# Mutational analysis of a minibinder against an Actinoplanes toxin-domain protein

The target is a bacterial toxin 27 domain-containing protein from Actinoplanes.

Target sequence: MTRTLRGIGDFGTVDVCAFVSGGEPDHETVAYLRSGTPFVWSTSLSPCLLCGRRTSTAVLTDGERYVWPESLIHYVGEHGVRLPVSLRGTPGPVDADRFAEGLLTTGEVTIDDDWWSAQRRDAVRHLPGCPRSPVRCSWQLPRNADIWVDGVWPGDVATMARLRRLFGAAWPFSELHARIADQPFRVAVNGDPVALNRESGLRDHLFYGAPGALLPVTTDV

Starting binder sequence: MTEFEIIVKQGKRILRVRMIKMFDHSILLVEKDGELVKAVKIPPPKSEKDPVQVLLEVKKVLN

Computed backbone of the complex, before any changes:
Amino acid sequence: MTRTLRGIGDFGTVDVCAFVSGGEPDHETVAYLRSGTPFVWSTSLSPCLLCGRRTSTAVLTDGERYVWPESLIHYVGEHGVRLPVSLRGTPGPVDADRFAEGLLTTGEVTIDDDWWSAQRRDAVRHLPGCPRSPVRCSWQLPRNADIWVDGVWPGDVATMARLRRLFGAAWPFSELHARIADQPFRVAVNGDPVALNRESGLRDHLFYGAPGALLPVTTDV
Amino acid sequence: MTEFEIIVKQGKRILRVRMIKMFDHSILLVEKDGELVKAVKIPPPKSEKDPVQVLLEVKKVLN
């Protein structure tokens, strides 16, 4: 007999913001999802689309109805995602090895991944940081990019001295005025905008990317 | 982004699957107990970082 379970919780194909409620998180659903049995582990991490937090990397099942990524627990519990299904109680015990064998070897288990995609709907609004939101957060910064200086006032050699110290640059003091006049100018290749966002005294002068398309290191939190 | 890996334990056996993103396709590498047993070219998956989608591609390849 073949058992078909539904894959749920993939927010790469379904807009997570369409499922975020304004109310208290559904703690009963969190408890259900936490009680699932892991049977697959991912060594790759995907950060949360809404806050950048990296969550555990397992795939869980209740053995009878659903298969979900462990990250779904974070979305329901920390972001108030409401699933289009009711999950109550506690899943029964599952033999993970037997379940995986049924899926990959014997064919006694199948997973329907079309049902979840059919639950797609448009979001009323997009939260800061989500891929469709215009509001960027610090966790969306790249970990590696060219770094540029701009916005230093004429004559502000004190700021240039601090920037020189930050990047370990060997700029002669006699060249600081010329560099201010030549803004924007590149100060690093393979810099770290995430780290530079934490430089509260200097970050407003720091940008990343390429000429004509520079983006600020400073973001909303 | 460019490589995704899952591990499935079946008793004492370890199935390791790596998905490597190329230009217009992905390569799925399946290892059983450290031995490469399958290497196939697949279309890019619907959701690049969904472990369930990678698991479903593995099922297709093993069957």

All structures and outcomes here are computed predictions, with no affinity measurements behind them.

## Trial 1: Q10->N

With Q10->N in place, the binder is predicted to bind less well than the starting design. Binder Q10, on the first strand, hydrogen bonds to target T105, whereas the variant cannot be placed reliably. Asparagine keeps the amide but is one carbon shorter, so it may fall short of the threonine. The starting design remains the running best.

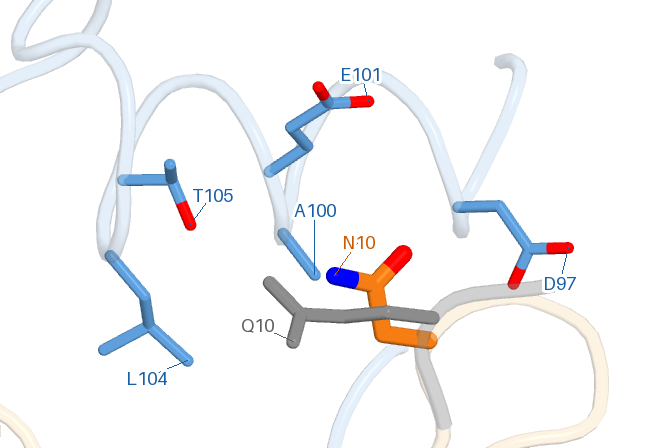
Q10->N near target E101, L104 and T105, with the old side chain in gray, the new in orange and target residues in blue. Each close-up shows one of several predicted models, with close polar atoms joined by dashes; the description keeps to bonds found in a majority of the models.

## Trial 2: D50->Q

D50->Q pushes predicted binding downward. Binder D50, in the loop before the helix, lies against target D10 despite their shared negative charge. Glutamine should relieve that repulsion, yet the variant's binding mode is uncertain, and the contacts do not explain the loss. The aspartate stays.

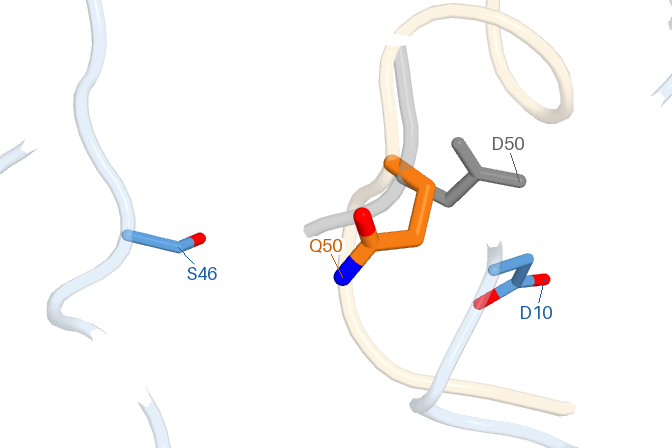
D50->Q with target D10 and S46.

## Trial 3: L56->A

The computed outcome of L56->A is a large loss of target engagement. Leucine at this position on the binder's helix rests against target I111 and D113, while the alanine variant has no dependable placement. A methyl group is probably too small to cover I111, and leucine is retained.

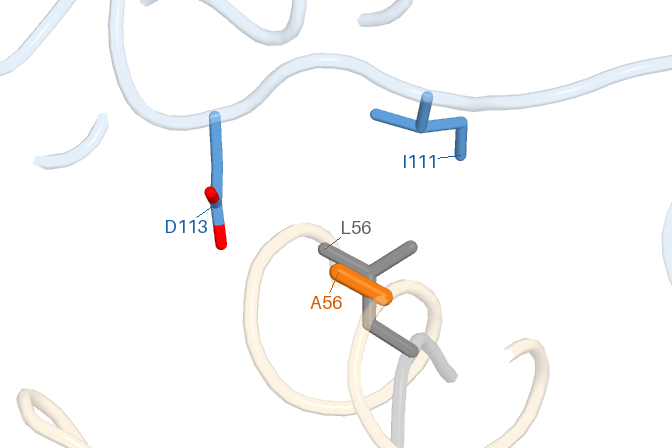
L56->A with target I111 and D113.

## Trial 4: E5->L

The E5->L variant is expected to bind more weakly than the running best, and is set aside. Binder E5 pairs its backbone with the target around S42, T43 and S44, and its side chain touches and hydrogen bonds to T43. Leucine cannot make that side-chain bond, which may be why the modelled complex becomes uncertain.

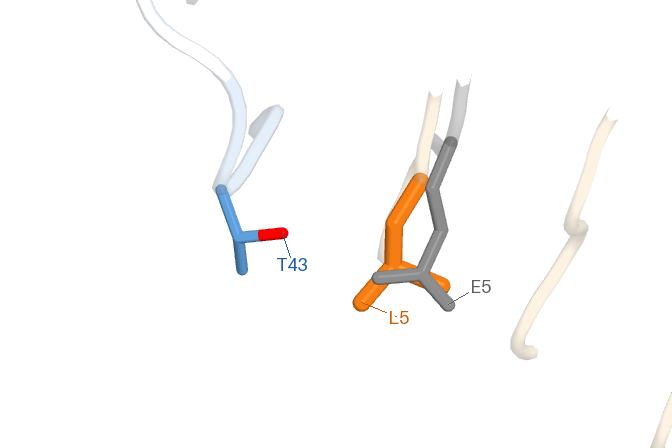
E5->L with target T43.

## Trial 5: P51->N

P51->N is flagged for a large predicted affinity loss. Binder P51 sits at the start of the helix against target V59, and with asparagine no trustworthy arrangement emerges. Proline plausibly supplies both a nonpolar contact and a rigid helix start, so it is kept.

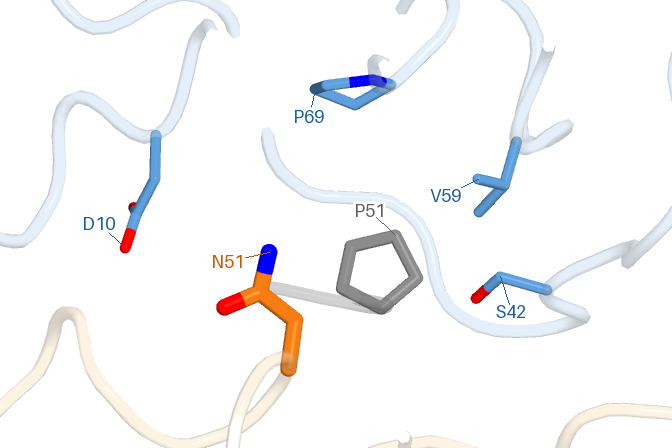
P51->N, with the variant laid onto the earlier design's pose, near target D10, S42, V59 and P69.

## Trial 6: I7->R

Carrying I7->R, the binder is modelled as binding worse. The backbone hydrogen bonding between binder position 7 and target W41 survives, but isoleucine's contact with target T43 disappears. A branched side chain that favors strands seems to suit this spot better than a long, charged one. The running best is unchanged.

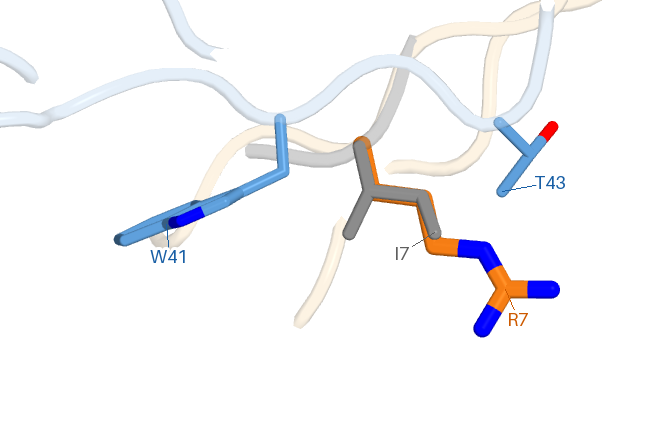
I7->R, with the old binder laid onto the new pose, beside target W41 and T43.

## Trial 7: V58->A

V58->A pushes predicted binding sharply upward. Valine on the binder's helix only grazes target L104, and alanine makes no consistent contact, so the contacts do not account for the gain. Alanine favors helices more than valine does and may help this one form or settle. The variant becomes the running best.

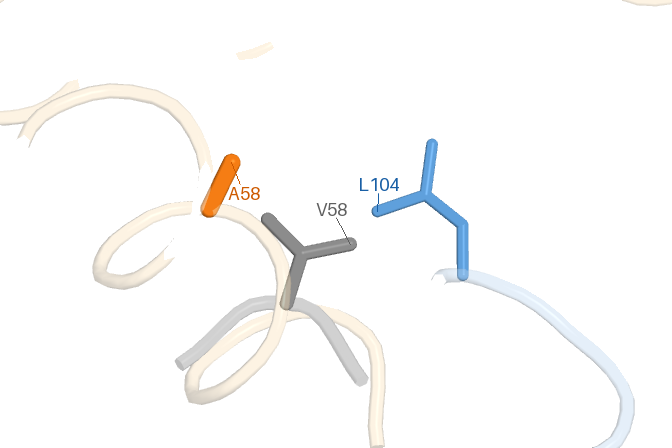
V58->A with target L104.

## Trial 8: V8->W

For V8->W, the predicted outcome is a steep loss. Binder V8, on the first strand, fits against target V40 and L104, but the tryptophan variant cannot be positioned with confidence. The indole is probably too bulky for this hydrophobic space, and valine stays.

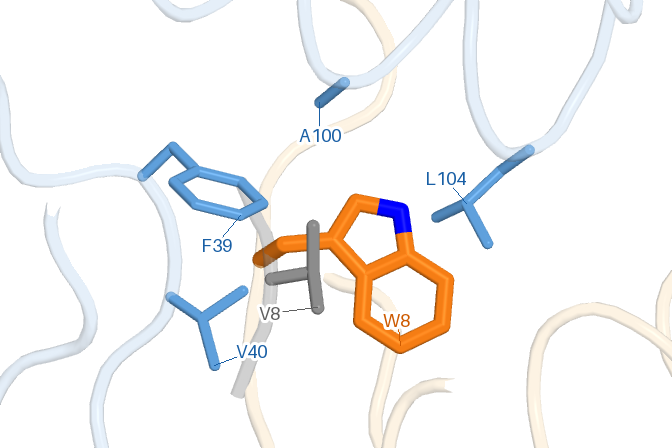
V8->W, with the variant laid onto the earlier design's pose, among target F39, V40, A100 and L104.

## Trial 9: I7->P

The I7->P variant is predicted to bind far more weakly than the running best, and is discarded. Binder I7 pairs its backbone with target W41 and touches T43, whereas the proline variant finds no reliable fit. Proline lacks an amide hydrogen and distorts strands, so it likely breaks the pairing that arginine preserves.

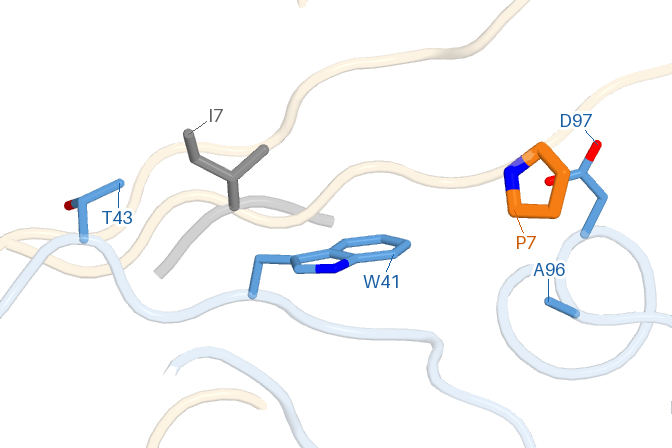
I7->P, with the variant laid onto the earlier design's pose, near target W41, T43, A96 and D97.

## Trial 10: E5->F

E5->F draws a flag for a large computed drop in affinity. Phenylalanine maintains the strand's backbone pairing and adds a backbone bond to target S44, but loses glutamate's side-chain bond and close contact with target T43. Elsewhere, the salt bridge from binder K46 to target D114 vanishes. Backbone pairing alone appears insufficient, and the mutation is dropped.

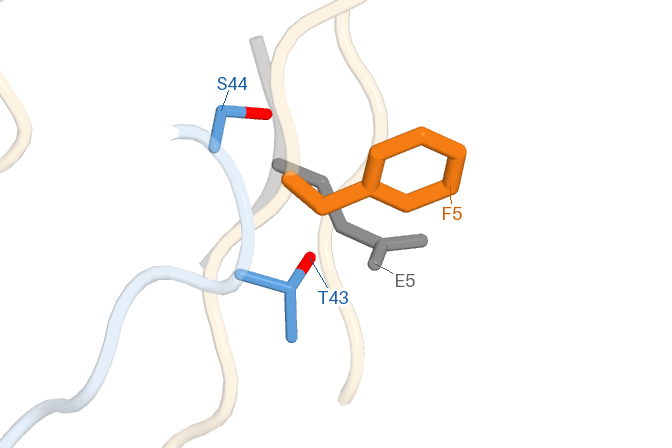
E5->F with target T43 and S44.

## Trial 11: E5->Y

With E5->Y, the binder is expected to bind much worse, so glutamate remains. Tyrosine preserves the backbone pairing and touches target T43, while binder V52 shifts from target V59 to I111. Like leucine and phenylalanine, tyrosine shows no side-chain hydrogen bond to T43, suggesting that this bond matters more than contact alone.

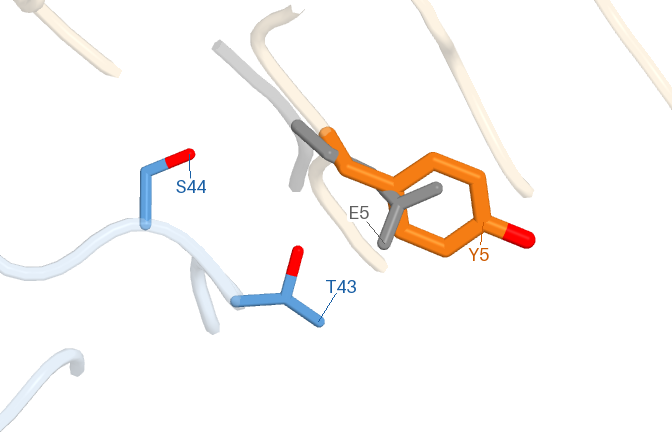
E5->Y with target T43 and S44.

## Trial 12: L55->V

L55->V moves predicted binding down. From the binder's helix, leucine reaches target F39, V40, L103 and L104, while valine retains only V40 and L103. A new backbone bond from binder E5 to target T43 evidently does not compensate. This hydrophobic patch seems to need the longer leucine, which is kept.

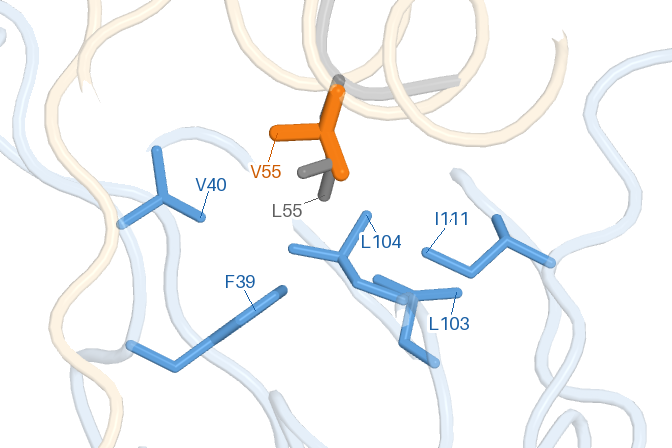
L55->V with target F39, V40, L103, L104 and I111.

## Trial 13: K46->L

The modelled result of K46->L is a large loss of engagement. Binder K46, in a loop, forms a salt bridge with target D114, and the leucine variant's placement is unresolved. A hydrocarbon side chain is presumably a poor partner for this acidic surface, so lysine stays.

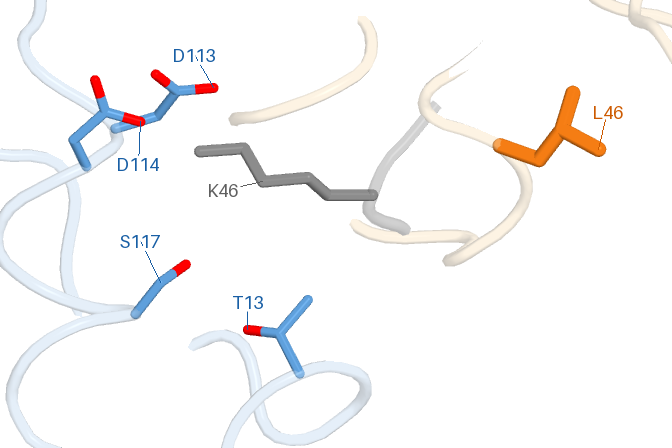
K46->L, with the variant laid onto the earlier design's pose, near target T13, D113, D114 and S117.

## Trial 14: K9->M

The K9->M variant is expected to bind about on par with the running best. Both lysine and methionine on the binder's first strand lie against target W41. The ring probably needs only a flexible aliphatic chain beside it, with the charge contributing little. The mutation is not carried forward.

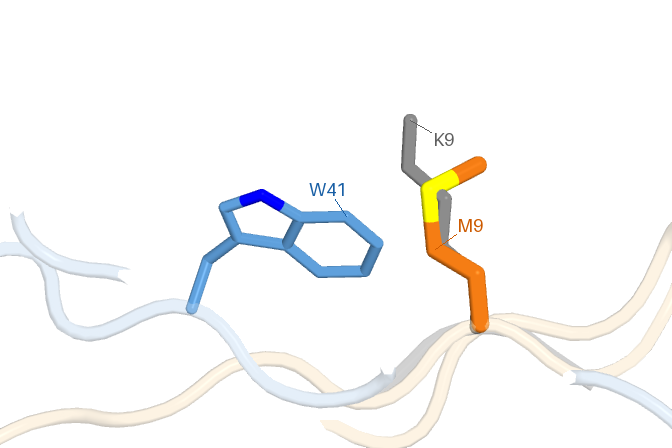
K9->M with target W41.

## Trial 15: K59->N

K59->N is flagged for a predicted affinity gain and joins V58->A in the running best. Lysine, late in the binder's helix, touches target L103 and hydrogen bonds to the backbone of L103 and V109. Asparagine keeps these interactions, adds a bond to the target's I111 backbone and contacts T110. Its amide can both donate and accept hydrogen bonds, which likely suits this exposed backbone.

Elsewhere, binder E5 and K49 gain backbone bonds to target T43 and S46, respectively, and binder V52 reaches target V67.

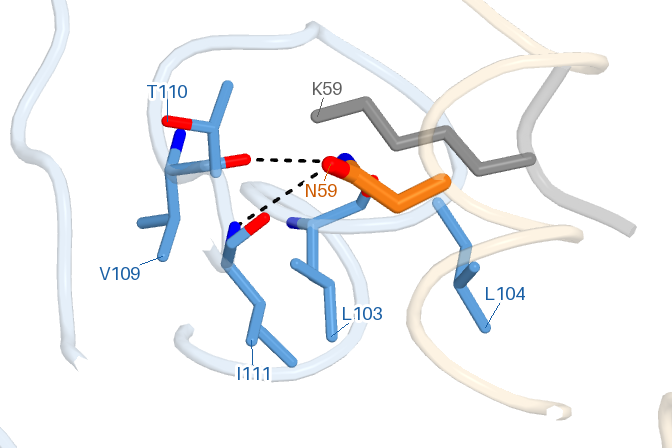
K59->N with target L103, L104, V109, T110 and I111.

## Trial 16: L15->F

With L15->F in place, the binder is predicted to bind better, and the mutation is adopted. Both leucine and phenylalanine reach target L104 from the binder's second strand. Binder Q10 gains contact with target E101, while binder L55 loses contact with L104. The broader ring may cover L104 more fully, although the contacts alone do not establish this.

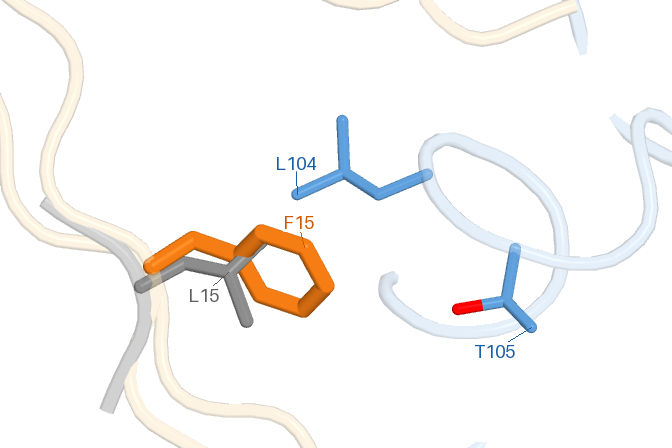
L15->F with target L104 and T105.

## The resulting design and the target's preferences

The best design overall carries L15->F/V58->A/K59->N. It has a confidently modelled interface and is predicted to bind far better than the starting design.

Final binder sequence: MTEFEIIVKQGKRIFRVRMIKMFDHSILLVEKDGELVKAVKIPPPKSEKDPVQVLLEANKVLN

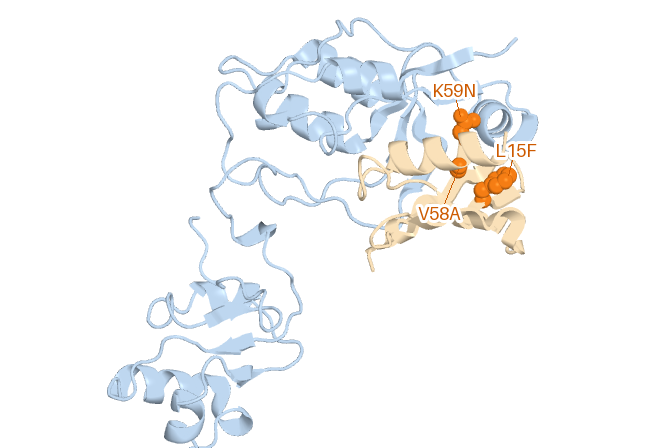
The final complex, with the target in pale blue, the binder in pale orange and the side chains that differ from the start as orange spheres.

The predictions favor a binder whose first strand pairs with target W41 and T43. Along that strand, they favor glutamate at position 5 for its bond to T43, isoleucine at 7, a compact valine at 8 and glutamine at 10 to reach target T105. Position 9 accepts lysine or methionine.

Against the target's hydrophobic surface, they favor proline at binder position 51 beside V59, leucines at 55 and 56 over F39, V40, L103 and I111, and phenylalanine at 15 against L104. Alanine is preferred at 58 despite making no lasting contact, and asparagine at 59 engages the target's backbone. In the binder's loop, aspartate fares better than glutamine at 50. Lysine fares better than leucine at 46, although in the final model it touches target T13 and no longer bridges to D114.

The predictions argue against shortening binder residues 10, 55 or 56, placing tryptophan at 8 or asparagine at 51, introducing proline or arginine at 7, and replacing glutamate 5 with a hydrophobic or aromatic residue.